The target was the bacterial putative cysteine protease YraA.

Target sequence: MATDLHGKTIAFLAAPEGVEQVELTEPWKAVEQAGGQPRLVSTQSGRLQAFDHLDQADTFPVDTTVDVSDSTEFDALVLPGGVANPDFLRMDEGAVAFVKAFFDAGKPVAAICHAPWTLIEADVVRGRVLTSWPSLRTDLRNAGATWVDEEVKVCDHGNNVLVTSRKPDDLKAFCQAFVEVFKR

Starting minibinder sequence: GEEEEALATAKRLWKQSGGDKSVVYEQFIQWFFNRMYKAARAAVEFLEANVPPGPFSKYLRDLRSKV

All structures and effects described here were computed, and none was measured in an experiment.

## Step 1: S22D

S22D, in binder helix 2, ranked better than the starting design. Ser22 had only grazed the target's Trp133 and Ser135, whereas Asp22 lay against Trp133 and formed a hydrogen bond to it. A carboxylate is a good acceptor for an indole NH, which may explain the gain. Binder Ile29 also picked up a contact with target Ala84. This variant became the running best.

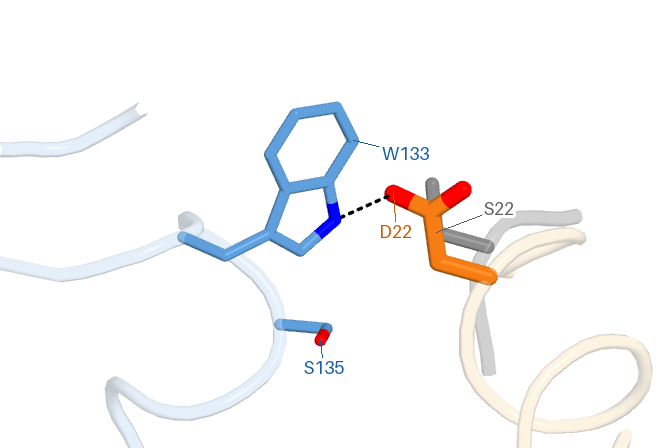
S22D beside target Trp133 and Ser135, with the old side chain in gray, the new one in orange and target residues in blue. Dashes in these pictures mark polar contacts in a single prediction; some don't hold up in repeat predictions, and the text doesn't count them.

## Step 2: E26I/L63W

The pair E26I/L63W was expected to reduce affinity sharply. Binder Glu26 had hydrogen-bonded to target His114 and Ser135 while touching Val83 and Trp117, and Leu63, in binder helix 4, had rested on target Leu54. The variant could not be placed reliably on the target. Isoleucine cannot make those hydrogen bonds and tryptophan is much bulkier than leucine, so either substitution could have been responsible. Both were dropped.

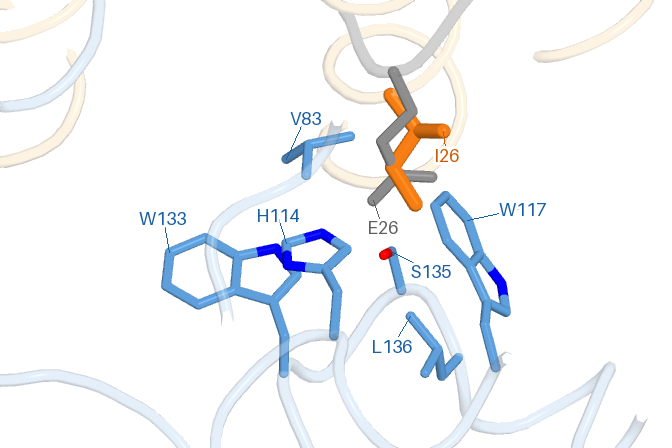
E26I among target Val83, His114, Trp117, Trp133, Ser135 and Leu136.

## Step 3: E26D

E26D was expected to enhance affinity and was carried forward. Binder Asp26, one methylene shorter than glutamate, kept the hydrogen bonds to target His114 and Ser135 and the contact with Trp117, though it did not reach Val83 in this model. The shorter acid may have made the same bonds while giving up less flexibility. The gain came even though binder Asp22 lost its hydrogen bond to target Trp133 and binder Ile29 lost touch with target Ala84.

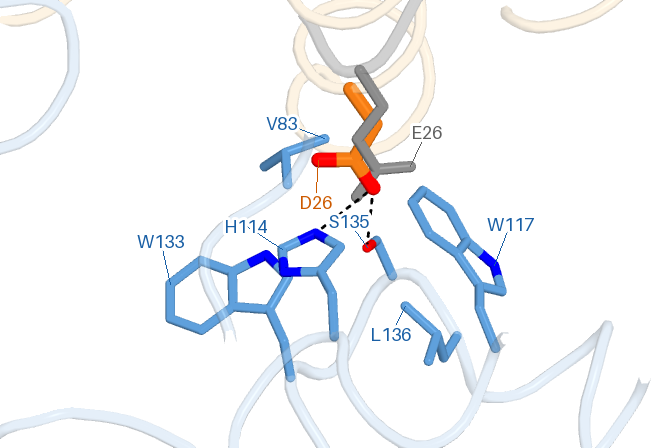
E26D with target Val83, His114, Trp117, Trp133, Ser135 and Leu136 around it.

## Step 4: Q30N/N34R

With Q30N/N34R the design ranked better, and both substitutions joined the running best. Binder Asn30 leaned on target Asp87 as Gln30 had. One helical turn along, Asn34 had scarcely reached target Asp87 and Phe88, but Arg34 formed a salt bridge with the first and lay against the second. The new charge pair was a plausible source of the gain, although neither substitution was tried alone.

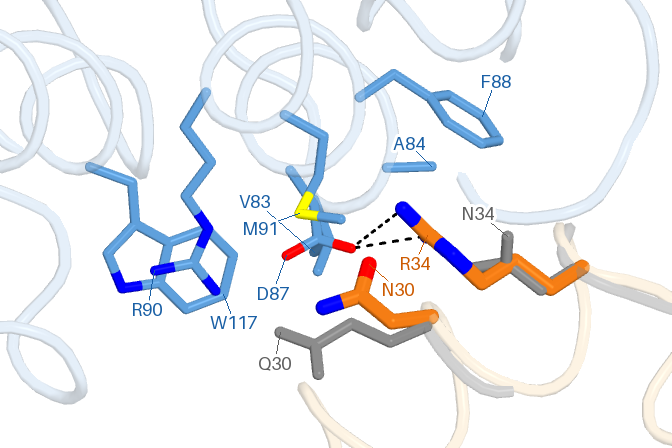
Q30N/N34R facing target Asp87, Phe88 and their neighbors.

## Step 5: D22P

D22P ranked far worse than the running best and was set aside. Binder Asp22 had sat against target Trp133, while Pro22 made only glancing contact with Trp133 and Ser135. Proline also restricts the backbone and lacks an amide hydrogen, so it may have disturbed this part of helix 2. A new hydrogen bond and packing between binder Tyr25 and target His53 did not compensate.

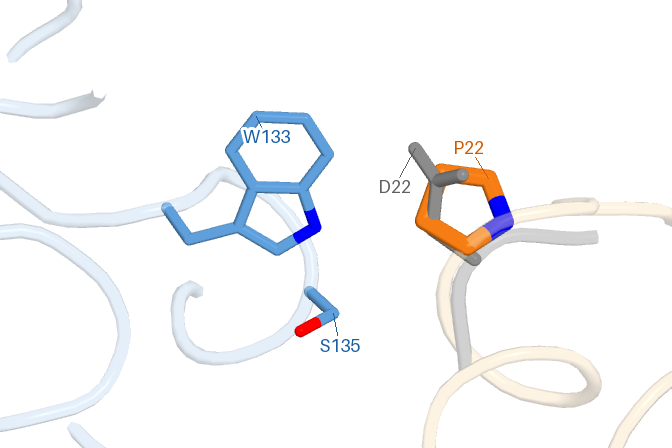
D22P next to target Trp133 and Ser135.

## Step 6: D62K

The charge reversal D62K left the ranking essentially unchanged. Neither aspartate nor lysine at this position in binder helix 4 held a consistent contact with the target, which fitted the lack of effect. Asp62 was retained.

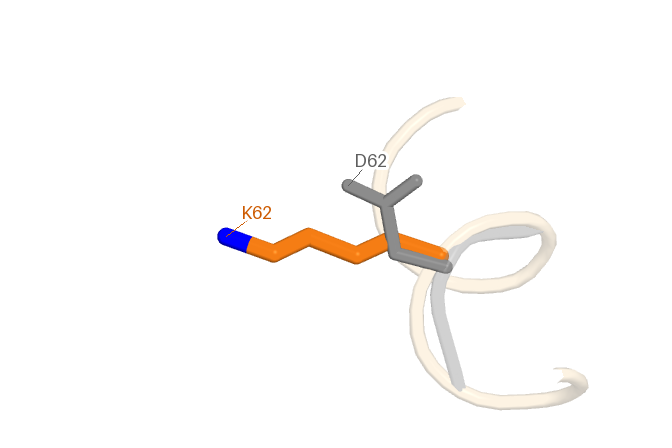
D62K, with no target residue near enough to be drawn.

## Step 7: N30W

A large reduction in affinity was expected from N30W. Binder Asn30 had rested against target Asp87, and with tryptophan there the prediction gave no dependable binding arrangement. The rigid indole was perhaps too large for the space beside this target helix. The running best kept Asn30.

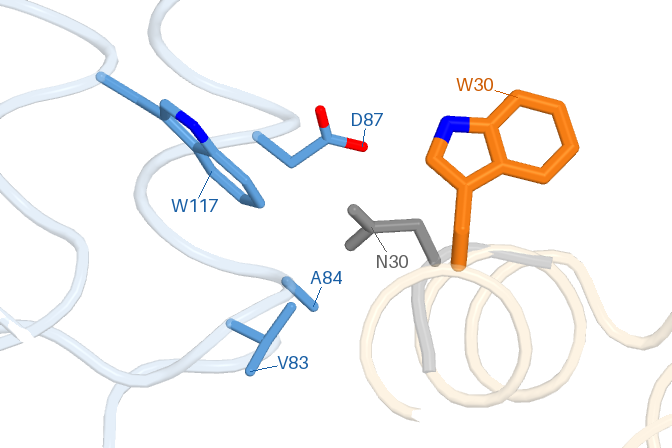
N30W near target Val83, Ala84, Asp87 and Trp117.

## Step 8: I29L

I29L ranked worse and was not kept. Binder Leu29 preserved the contacts that isoleucine had made with target Leu54 and Val83 and added His53, but binder Val23 lost its contact with target Ser135. Moving the side-chain branch outward from the beta carbon may have altered how the helix sat, at a cost that the added contact did not repay.

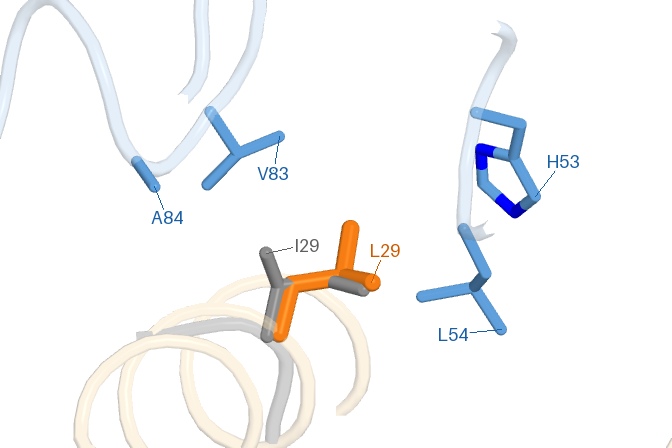
I29L alongside target His53, Leu54, Val83 and Ala84.

## Step 9: D26T

D26T was expected to reduce affinity greatly. In the running best, binder Asp26 hydrogen-bonded to target His114 and Ser135 and touched Val83 and Trp117. The threonine variant yielded no trustworthy model of the complex. A neutral hydroxyl on a short, branched side chain probably could not replace the carboxylate, a reading consistent with the isoleucine variant of step 2. Asp26 stayed.

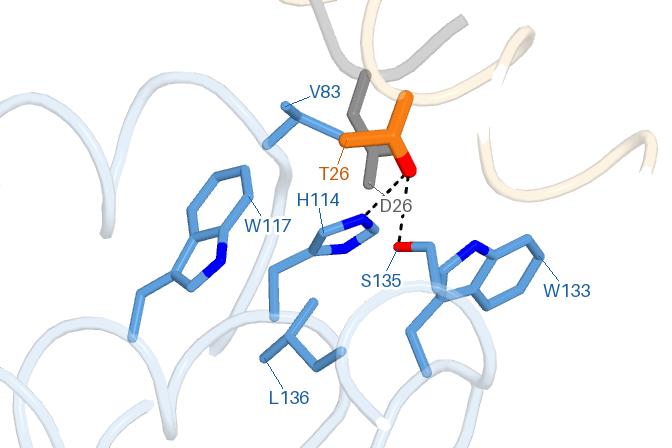
D26T amid target Val83, His114, Trp117, Trp133, Ser135 and Leu136.

## Step 10: F33K

The F33K variant ranked far worse and was discarded. Binder Phe33 had covered a broad patch formed by target Glu17, Gly18, Phe51, Leu54, Ala84 and Phe88. With lysine, the binder's position became uncertain. Despite the nearby Glu17, this patch is largely nonpolar, so the likely costs were lost ring packing and a partly buried charge.

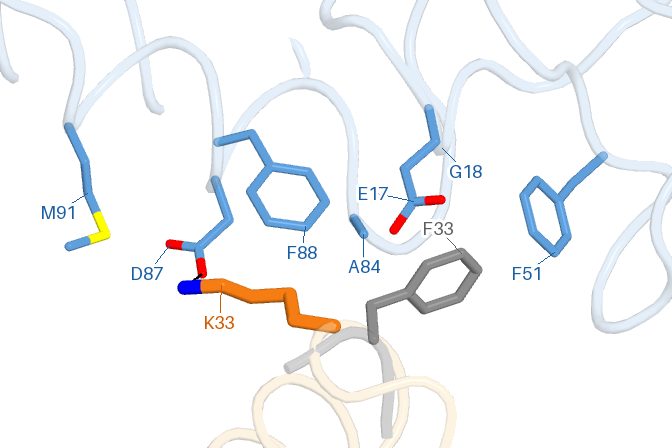
F33K at the target patch that includes Glu17, Phe51, Ala84 and Phe88.

## Step 11: N30L

No appreciable change in affinity was expected from N30L. Binder Leu30 kept asparagine's contact with target Asp87 and also reached Val83 and Trp117. A medium-sized hydrophobic side chain therefore fitted, but the contacts did not explain why the extra packing brought no benefit. The running best was unchanged.

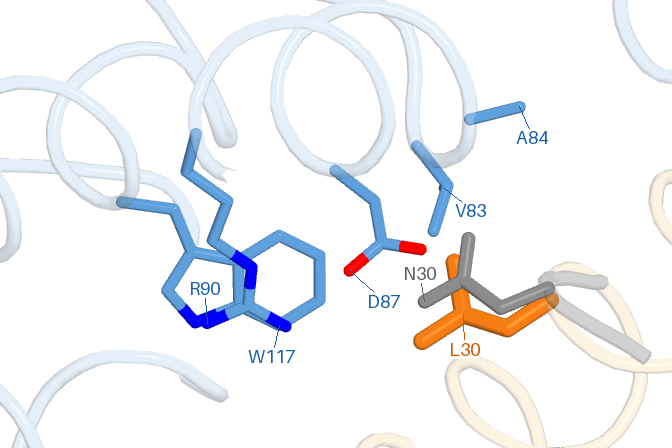
N30L with target Val83, Ala84, Asp87, Arg90 and Trp117.

## Step 12: D22V/N30V

D22V/N30V ranked about level with the running best and was not adopted. Binder Val22 touched target Trp133 as aspartate had, and binder Val30 contacted target Trp117 as well as Asp87. Binder Tyr25 gained a hydrogen bond and packing with target His53. Against this, binder Asp26 lost contact with target Val83 and Trp117, binder Phe28 left target Leu54, and binder Arg34 came near the like-charged target Arg90. These gains and losses may have canceled out.

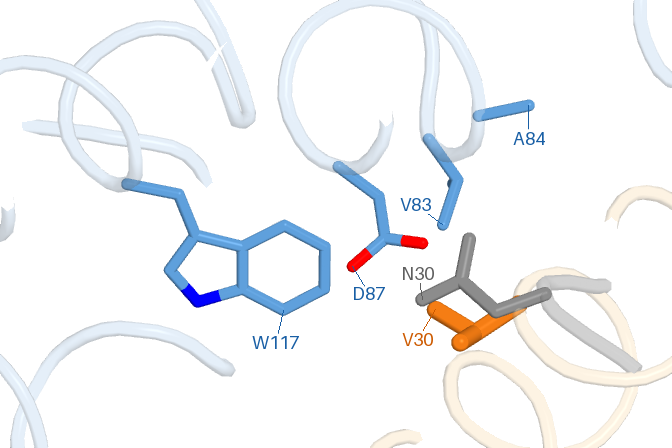
N30V beside target Val83, Ala84, Asp87 and Trp117.

## Step 13: L63A

L63A ranked better and gave a new running best. Binder Leu63 had pressed on target Leu54, which Ala63 hardly reached, and binder Ile29 lost its Leu54 contact too. Meanwhile binder Tyr25 settled against target His53 and hydrogen-bonded to it. The smaller side chain may have let the binder sit more comfortably on this target loop. The Tyr25 bond was not a full explanation, since it had also appeared in steps 5 and 12 without a net gain.

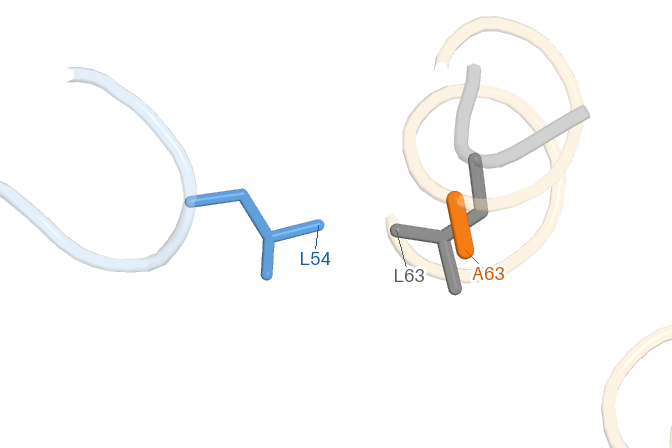
L63A opposite target Leu54.

## Step 14: I29V/R34H

Predicted affinity stayed about the same with I29V/R34H. Binder Val29 kept the contact with target Val83 and regained Leu54. Binder His34 still lay against target Phe88 but lacked arginine's salt bridge to target Asp87. Either the valine offset that loss or the bridge mattered less than step 4 had suggested. Neither substitution was carried forward.

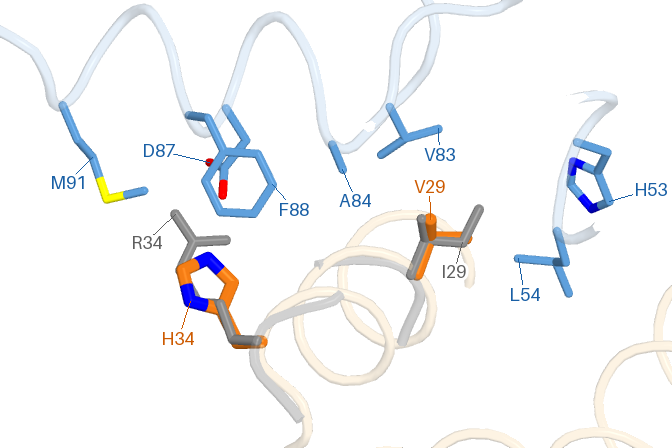
I29V/R34H with target residues including Leu54, Val83, Asp87 and Phe88.

## Step 15: F32Y

F32Y ranked far worse. Binder Phe32 had rested on target Leu54, and adding a single hydroxyl left no convincing model of the complex. That polar group may have been crowded or buried without a partner, although the known contact did not account for so large an effect. Phe32 was kept.

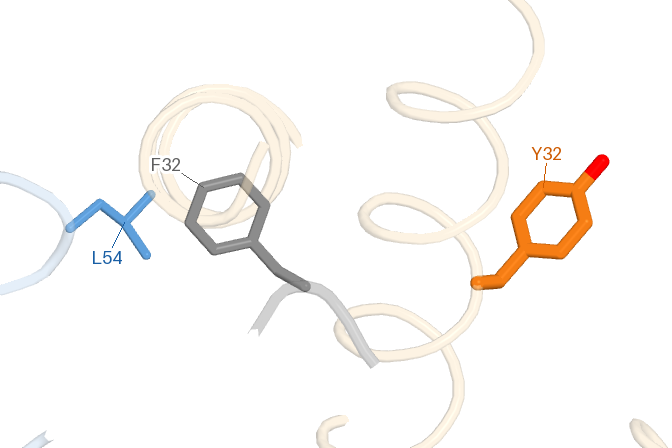
F32Y laid onto the earlier design's pose, next to target Leu54.

## Step 16: I29T/N30I

Together, I29T/N30I were expected to enhance affinity, and both were kept. Binder Thr29 held isoleucine's contact with target Val83, while binder Ile30 added target Trp117 to the existing Asp87 contact. Binder Arg34 shifted its packing from target Phe88 to Met91. Binder Asp26 lost touch with target Val83, and binder Asp62 came near the like-charged target Asp55. Nonpolar contact with Trp117 may have helped, but leucine and valine had reached it without a net gain, so the benefit could be assigned only to the pair.

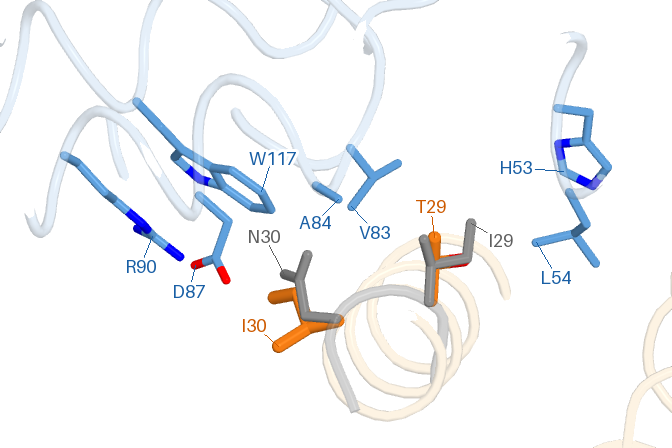
I29T/N30I with target residues including Leu54, Val83, Asp87 and Trp117.

## The overall best design

The best design carried S22D/E26D/I29T/Q30I/N34R/L63A. It ranked far better than the start, and its interface was predicted with confidence.

Final sequence: GEEEEALATAKRLWKQSGGDKDVVYDQFTIWFFRRMYKAARAAVEFLEANVPPGPFSKYLRDARSKV

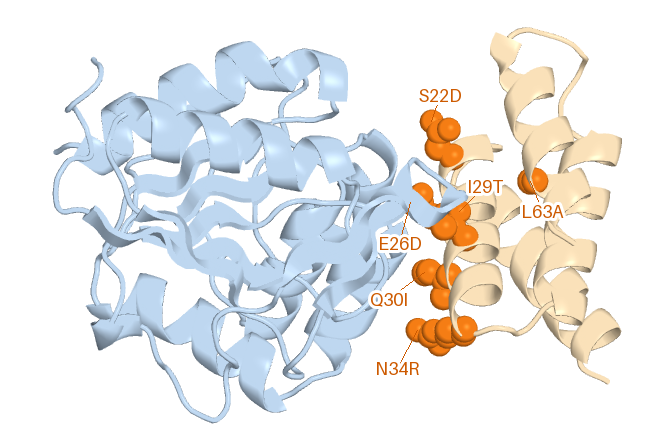
The whole final complex, with the target in pale blue, the binder in pale orange and the side chains that differ from the start as orange spheres.

## What the predictions favored

Binder helix 2 carried most of the interface. The predictions favored an acid at position 26, preferably aspartate, to hydrogen-bond with target His114 and Ser135. They also favored phenylalanine at 33, against target Glu17, Phe51, Ala84 and Phe88, and at 32, against target Leu54.

Around these anchors, binder position 29 suited a beta-branched side chain beside target Val83, and position 30 a medium-sized one near target Asp87 and Trp117, with threonine and isoleucine the best pairing tried. Aspartate was preferred to serine at 22, and alanine to leucine at 63. Arginine at 34 supplied a salt bridge to target Asp87, though its contribution was never isolated. Binder Arg35 and Lys66 paired with target Glu17 and Asp55, respectively, and binder Val23 and Phe28 added packing, but none of these was varied.

On the binder, the predictions argued against proline at 22, losing the carboxylate at 26, leucine at 29, tryptophan at 30, tyrosine at 32 and lysine at 33.